The target is a bacterial transcriptional regulator of the ArsR family, possibly a single domain of it. Its binding site is almost entirely helical, and the binder is an 85-residue minibinder with three helices.

Target sequence: MNQEICQVNLIHEECVAAAQQQMPQLATIEQLATVYKLLGEPSRLKIMLSLRTCEMCVCDLAAMLDSTPSAISHQLKLLRISGLVQSRKKGKMVYYSLAKNSVQQMLLEGLNYAVEKKA

Starting binder: SRRREIMKAAIAAAIGEMPELNSVSPETMEELILVLDLHGQKIIAEASPSTSDAEIDRLISNRAKATLREYIEEARADEAAEAAQ

Folding the sequences together gives this model.
Amino acid sequence: MNQEICQVNLIHEECVAAAQQQMPQLATIEQLATVYKLLGEPSRLKIMLSLRTCEMCVCDLAAMLDSTPSAISHQLKLLRISGLVQSRKKGKMVYYSLAKNSVQQMLLEGLNYAVEKKA
Amino acid sequence: SRRREIMKAAIAAAIGEMPELNSVSPETMEELILVLDLHGQKIIAEASPSTSDAEIDRLISNRAKATLREYIEEARADEAAEAAQ
């Protein structure tokens, strides 16, 4: 007899049914997966984590991240058109912030996971 | 799924209609495609089940072109500002 995983033909039907009922539409799952791909780039993550603390202009972010304004501006364009970051004019300056509270929370929870909590 | 294939075709067609993108690096193009994919998946998720395939294609195509034009305009504005320094 072949020893494969799950030789017992028994599933936990209540748990499986609950999971099935809570499963989002395929399009929503694909949307979420794409957001994670966009976030999976360290330079974009650094920018987004900086914006958790306050609104920043391109020069602030370049100084914060020891990068060039050109490199920061490129990443901000991608983040803004993706809807993860928003901008507003305040006088002659353009300030950037995270687009939604849900983006803020996603970054916080990801950071919490990455940093082990001491017992 | 059928709507996901419509989405990919609409995005590819929108890109093909914009020769301004020929100078965009392959790396940047990959990143832009992720953004276009994100927008298209949102359109699919928000659409009624009764929305026709033709309407889905139109919505995704129009959104993709708008996003790409916006990206190109901002990239050109940045280049002009750098050249003026």

On the target, nonpolar Leu38, Leu78 and Ile81 lie among charged residues such as Lys37, Arg44, Lys77 and Arg80. The binder meets them mainly with helices 2 and 3. All structures and binding effects here are computed, not measured. Each step mutates the binder and compares it with the baseline, the best design so far.

## Step 1: positions 32 and 34

Helix 2 takes two mutations, leucine 32 to valine and leucine 34 to phenylalanine. Leu32 rests on target Leu78, and Leu34 on target Thr34, Lys37 and Leu38. Set against the baseline, the variant is predicted to bind more weakly. No reliable bound structure emerges, so its contacts are unknown.

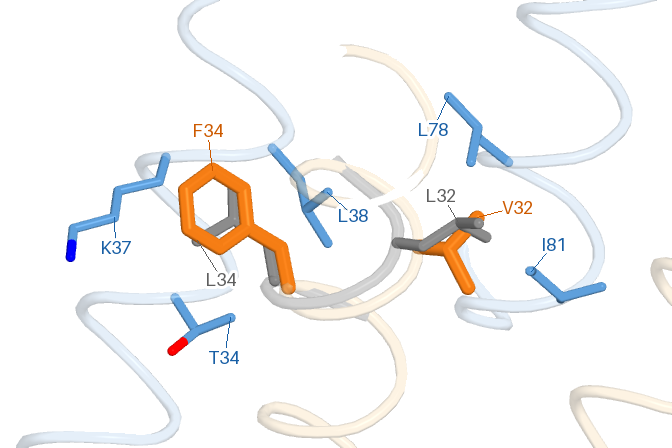
Leucine 32 to valine and leucine 34 to phenylalanine (old side chains gray, new orange) near target Thr34, Lys37, Leu38, Leu78 and Ile81 (blue). The close-ups each come from a single predicted structure, whose polar contacts are dashed; only those that persist from model to model count as bonds in the text.

## Step 2: positions 31 and 34

Glutamate 31 to phenylalanine, also in helix 2, joins leucine 34 to phenylalanine. Glu31 forms a salt bridge with target Arg44 and lies against target Leu78. Modelling indicates greatly impaired binding. The binder's placement is uncertain, but phenylalanine cannot form that salt bridge, and two rings may crowd the interface.

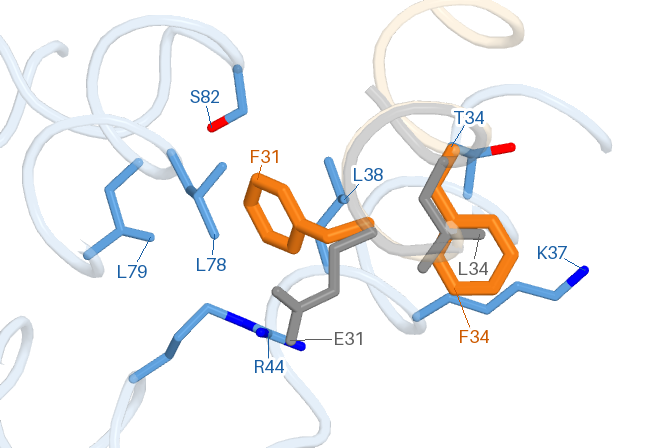
Glutamate 31 and leucine 34 to phenylalanine, near target Thr34, Leu38, Arg44 and Leu78.

## Step 3: positions 31 and 38

Glutamate 31 to leucine replaces the partner of target Arg44, and leucine 38 to serine replaces a helix 2 residue touching target Gln31, Thr34, Val35 and Ser82. Built into the baseline, the pair is predicted to loosen binding greatly. There is no dependable complex to inspect, though losing both a charge pair and nonpolar surface is a plausible cause.

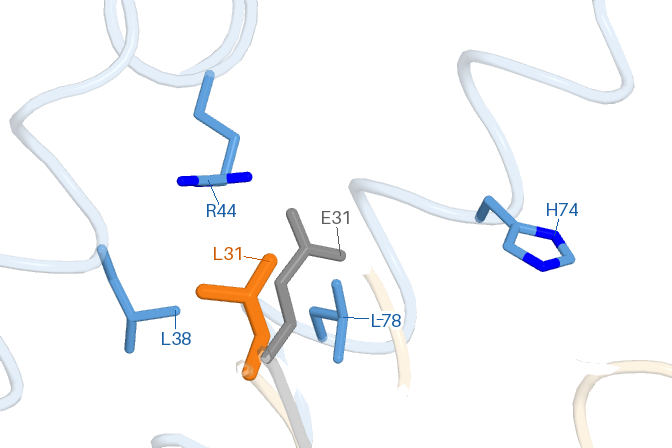
Glutamate 31 to leucine, near target Leu38, Arg44, His74 and Leu78.

## Step 4: positions 31 and 38 again

Glutamate 31 to arginine and leucine 38 to asparagine alter the same contacts. In the prediction, they appear to impair binding severely. The binder cannot be placed with confidence. Arginine may repel target Arg44, and asparagine probably replaces leucine's packing poorly.

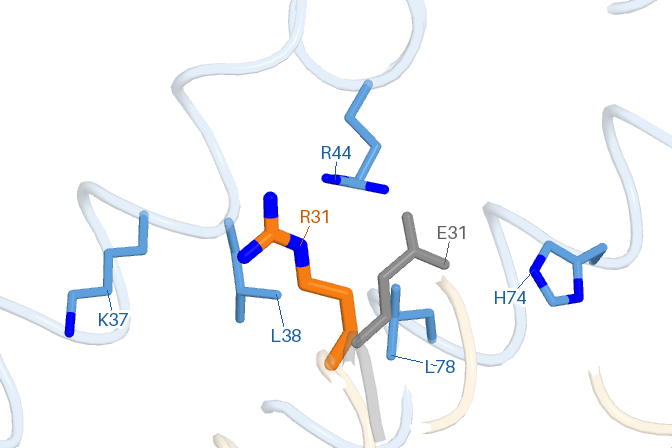
Glutamate 31 to arginine, near target Lys37, Arg44 and Leu78.

## Step 5: position 34

Leucine 34 to glutamate changes only the residue lying against target Thr34, Lys37 and Leu38. The mutant is expected to bind less avidly than the baseline. Its contacts are unresolved, but the result suggests that this patch prefers a nonpolar partner despite the nearby lysine.

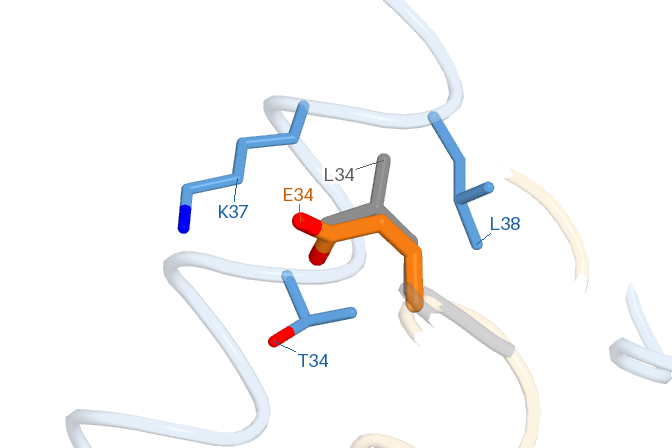
Leucine 34 to glutamate, near target Thr34, Lys37 and Leu38.

## Step 6: positions 34 and 74

Leucine 34 to tyrosine comes with glutamate 74 to glutamine. In helix 3, Glu74 leans on target Lys77 and pairs with target Arg80. Relative to the baseline, predicted binding is far weaker. No trustworthy structure results. Tyrosine may fit poorly and glutamine lacks the charge for a salt bridge, but their effects cannot be separated.

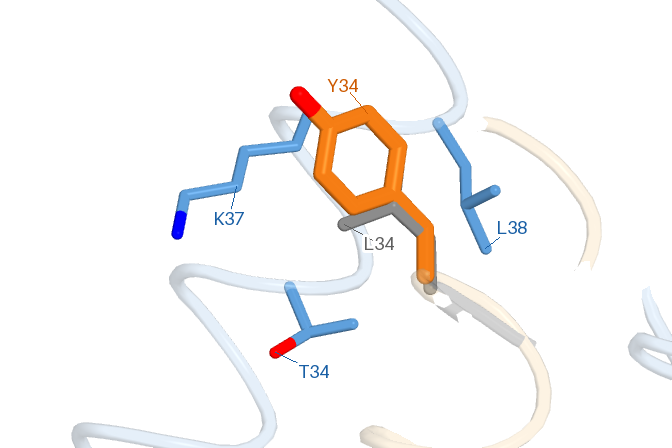
Leucine 34 to tyrosine, near target Thr34, Lys37 and Leu38.

## Step 7: positions 34 and 42

Leucine 34 to tyrosine now accompanies lysine 42 to glutamate. Lys42, in helix 2, touches target Gln31 and sits near the like charge of target Lys100. The computed result is impaired binding. The bound arrangement is again uncertain, and any relief of repulsion is presumably outweighed by the ring at position 34.

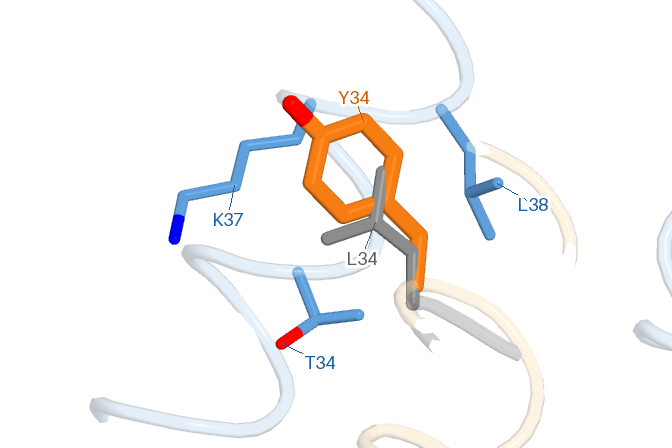
Leucine 34 to tyrosine, with target Thr34, Lys37 and Leu38.

## Step 8: positions 42 and 70

Lysine 42 to isoleucine is paired with glutamate 70 to arginine, which replaces a helix 3 residue salt-bridged to target Arg80. Introduced into the baseline, these mutations loosen modelled binding. Ile42 still touches target Gln31, but Arg70 puts a positive charge beside target Arg80, a likely penalty. Helix 2 also loses contact with target Ala27, and binder Leu38 with target Ser82.

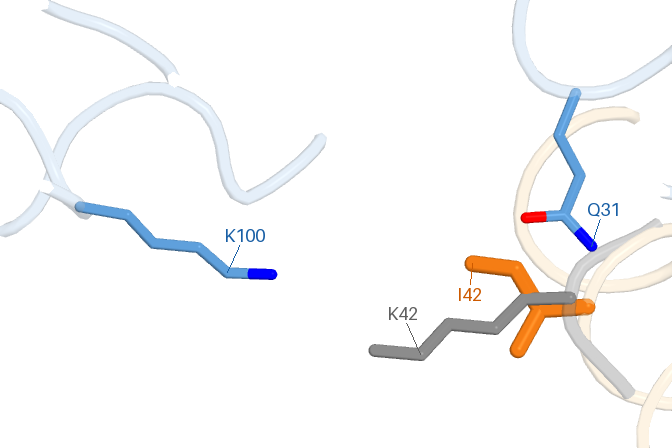
Lysine 42 to isoleucine, near target Gln31 and Lys100.

## Step 9: position 67

Threonine 67 to valine changes a helix 3 residue resting on target Ile81. By computation, it appears to improve binding, and the variant becomes the baseline. Val67 keeps the contact, and binder Glu70 gains packing against target Arg80. Valine has threonine's shape with a methyl in place of the hydroxyl, which probably suits the nonpolar isoleucine better.

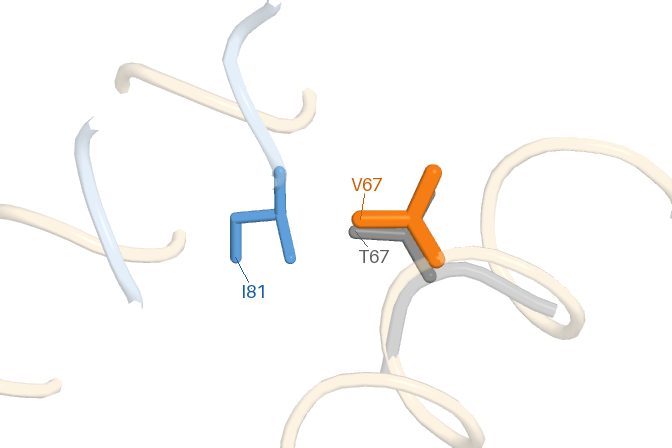
Threonine 67 to valine, beside target Ile81.

## Step 10: position 75

Alanine 75 to lysine lengthens a helix 3 residue that only grazes target Lys77. The mutant is expected to bind about as well as the baseline and is not kept. Lys75 is equally peripheral, which may be why its charge matters little.

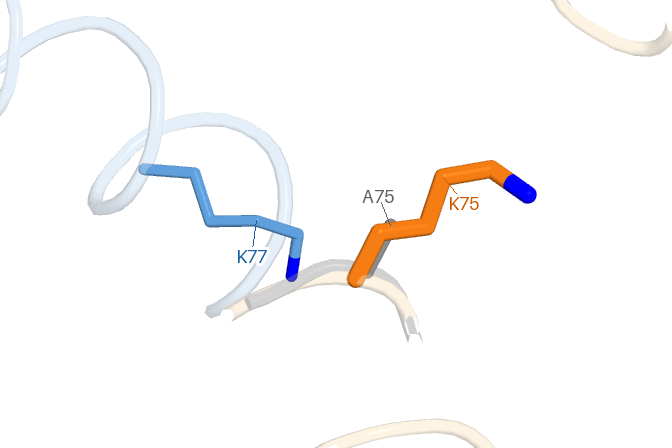
Alanine 75 to lysine, near target Lys77.

## Step 11: positions 31 and 75

Glutamate 31 to tyrosine replaces the acid paired with target Arg44, alongside alanine 75 to isoleucine at the rim. Compared with the baseline, the variant is predicted to bind more weakly. Tyr31 spreads over target Leu38, Arg44 and Leu78, Ile75 stays marginal, and helix 2 gains some contacts while losing others. The added packing apparently does not make up for the salt bridge.

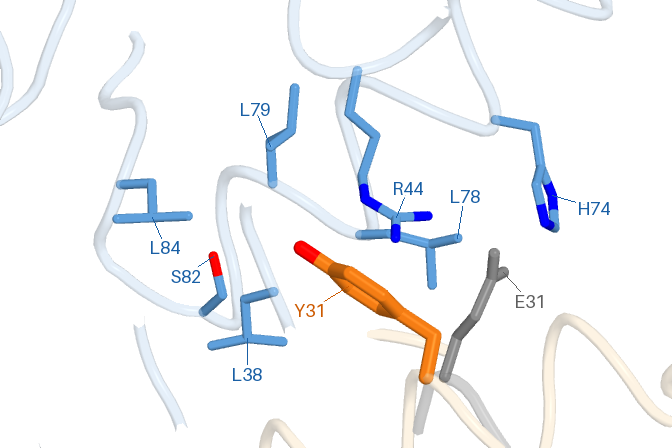
Glutamate 31 to tyrosine, near target Leu38, Arg44 and Leu78.

## Step 12: positions 42 and 75

Lysine 42 to leucine and alanine 75 to tyrosine change the residues next to target Gln31 and Lys77, respectively. Modelling points to greatly impaired binding. Leu42 keeps its contact, Tyr75 hardly reaches the target, and binder Ala45 loses a backbone hydrogen bond to target Gln25. These small changes do not explain so large a loss.

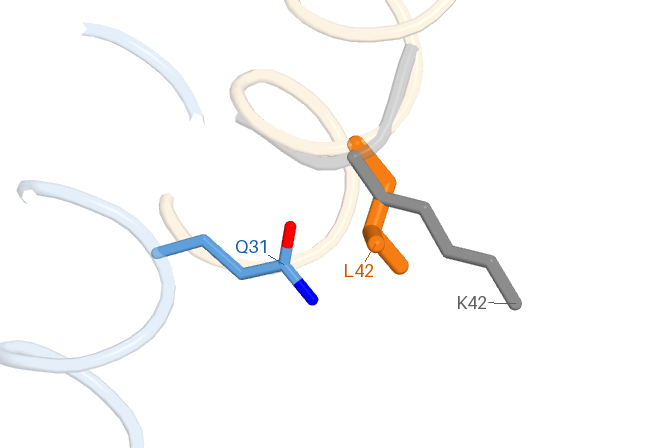
Lysine 42 to leucine, beside target Gln31.

## Step 13: position 34

Leucine 34 to phenylalanine now stands alone, at the contact with target Thr34, Lys37 and Leu38. Placed in the baseline, it is predicted to loosen binding greatly. Phe34 keeps target Lys37 and Leu38 but loses target Thr34, and gains elsewhere do not compensate. Since both side chains are nonpolar, size and shape are the likely problem.

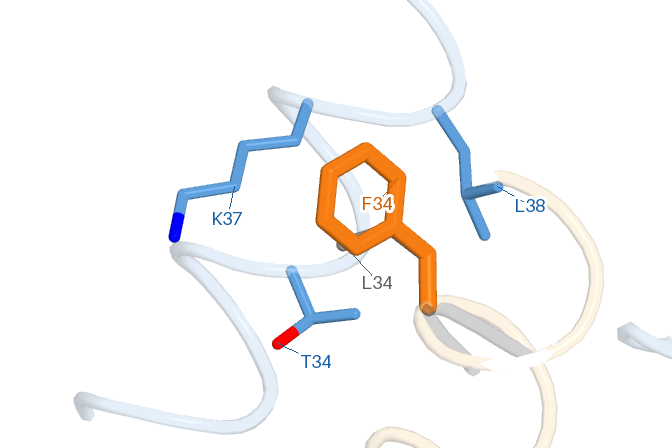
Leucine 34 to phenylalanine, near target Thr34, Lys37 and Leu38.

## Step 14: positions 31 and 74

Glutamate 31 to aspartate and glutamate 74 to leucine change the salt-bridge partners of target Arg44 and Arg80. In the prediction, they appear to improve binding greatly, and both enter the baseline.

The shorter Asp31 retains its salt bridge and its contact with target Leu78. Leu74 lies against target Lys77 and Arg80, whose long hydrocarbon stems can suit a nonpolar partner. Binder Val35, Ala75 and Glu82 gain contacts with target Leu38, Lys77 and Ser70, respectively, while binder Glu70 stops packing against target Arg80. A closer overall fit is plausible, but neither mutation can be credited alone.

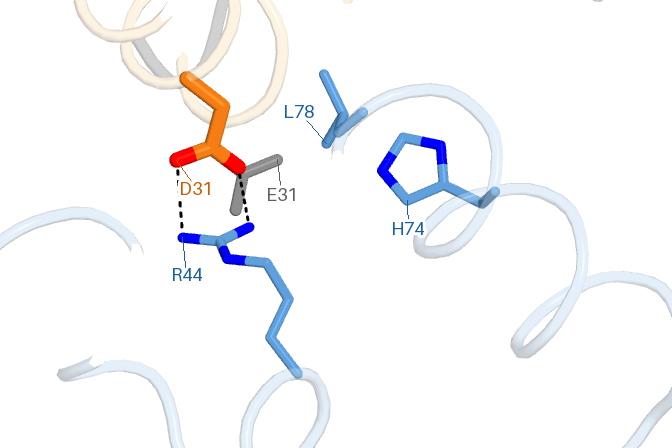
Glutamate 31 to aspartate, near target Arg44, His74 and Leu78.

## Step 15: positions 17 and 54

Glutamate 17 to leucine in helix 1 and alanine 54 to aspartate in helix 3 affect residues with no lasting target contact. The mutant is expected to bind much as the baseline does and is not kept. The new side chains do not engage the target either, which probably explains the result.

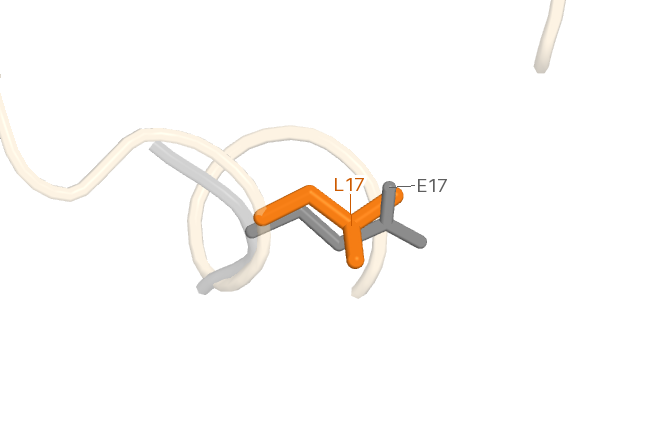
Glutamate 17 to leucine, with no target residue close enough to draw.

## Step 16: positions 37 and 42

Helix 2 takes aspartate 37 to serine and lysine 42 to glutamate. Asp37 brushes target Thr34, while Lys42 touches target Gln31 near target Lys100. Against the baseline, the variant is predicted to bind more tightly, and both mutations are carried forward.

Ser37 makes no stable contact, and Glu42 only skims target Gln31. Binder Gln41 gains a hydrogen bond to target Thr34, while binder Leu38 and Glu82 release target Ser82 and Ser70. Removing the repulsion with target Lys100 may help, although every earlier variant that replaced Lys42 fared worse, each with a different companion mutation.

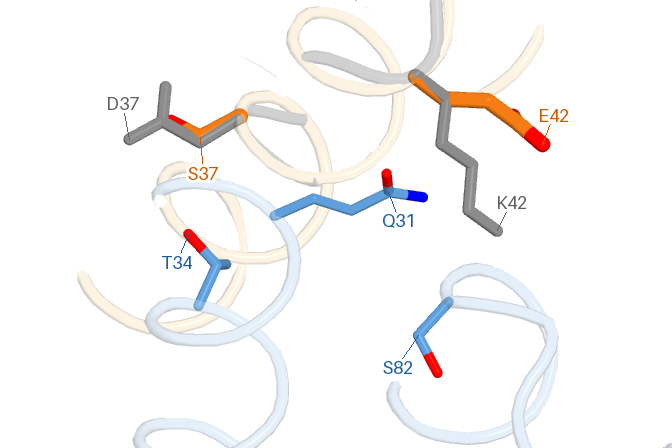
Aspartate 37 to serine and lysine 42 to glutamate, near target Gln31, Thr34 and Ser82.

## Step 17: position 74

Leucine 74 to valine shortens the residue spanning target Lys77 and Arg80. The computed effect is impaired binding. Val74 reaches only the lysine, and binder Ala75 loses its own contact there, suggesting that leucine's length matters.

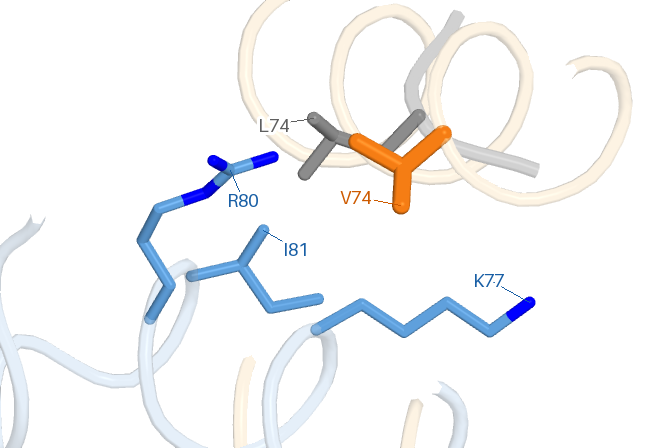
Leucine 74 to valine, near target Lys77, Arg80 and Ile81.

## Step 18: positions 41 and 78

Glutamine 41 to valine in helix 2 accompanies aspartate 78 to leucine in helix 3. Gln41 hydrogen-bonds to target Thr34 and the backbone of target Gln31. Asp78 hydrogen-bonds to target Ser73 and pairs with target Lys77. Added to the baseline, the mutations greatly loosen predicted binding. Val41 touches target Glu30 and Gln31, and Leu78 touches target Ser73, but the polar links are gone, which is the likely cost.

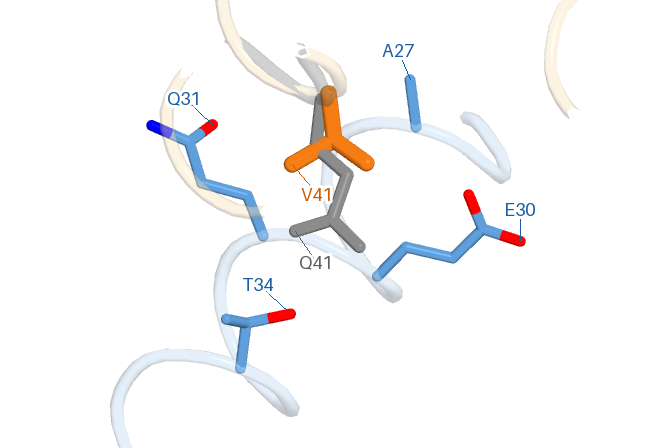
Glutamine 41 to valine, near target Ala27, Glu30, Gln31 and Thr34.

## Step 19: positions 45 and 67

Alanine 45 to lysine comes with valine 67 to tryptophan. Ala45, in helix 2, sits on target Ala27 and makes a backbone hydrogen bond to target Gln25, while Val67 meets target Ile81. In the model, the pair appears to impair binding severely. Lys45 touches target Ala27 and Thr28 and hydrogen-bonds to target Gln31, but the backbone bond disappears and binder Ile44 leaves target Ala27. Trp67 still meets target Ile81. Either larger side chain may disturb a close fit.

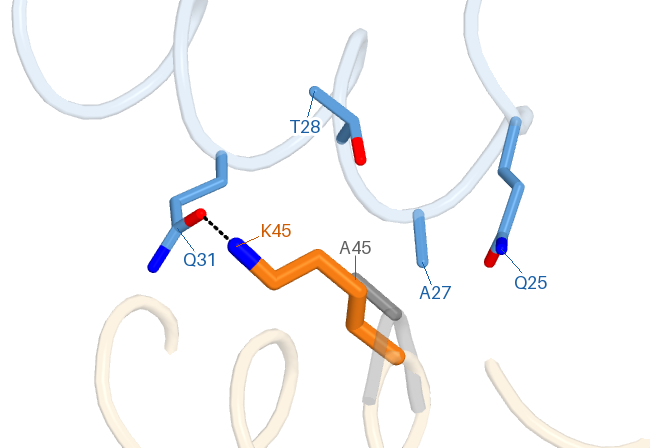
Alanine 45 to lysine, near target Gln25, Ala27, Thr28 and Gln31.

## The resulting design

The best design comes from step 16 and is predicted to bind far better than the start, through a confidently modelled interface. It carries glutamate 31 to aspartate, aspartate 37 to serine, lysine 42 to glutamate, threonine 67 to valine and glutamate 74 to leucine.

Final binder: SRRREIMKAAIAAAIGEMPELNSVSPETMEDLILVLSLHGQEIIAEASPSTSDAEIDRLISNRAKAVLREYIELARADEAAEAAQ

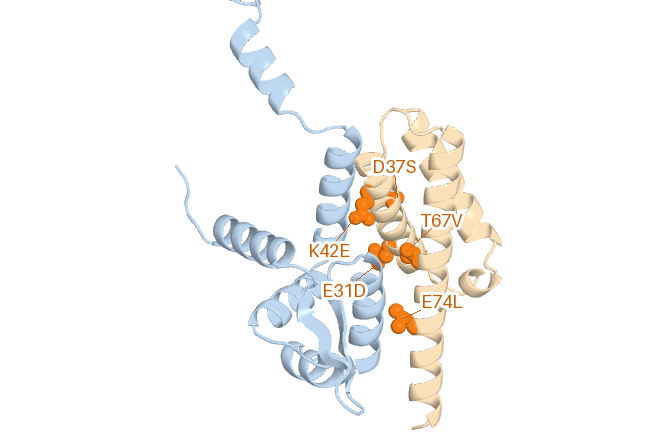
The final complex, with the target pale blue, the binder pale orange and side chains that differ from the start as orange spheres.

## What the target wants

The predictions favor moderately sized nonpolar side chains at the center of the interface: binder Leu34 and Leu38 around target Thr34, Val67 on target Ile81, and Leu74 across target Lys77 and Arg80. Single mutations support the choices at binder positions 34, 67 and 74.

Around these, on the less direct evidence of paired mutations, they favor an acid at binder position 31 for target Arg44, hydrogen bonding from binder Gln41 and Asp78, a small residue at 45, and binder Glu42 together with Ser37. They disfavor aromatic or acidic residues at 34, small polar residues at 38, valine at 74, and positive charges facing the target's arginines.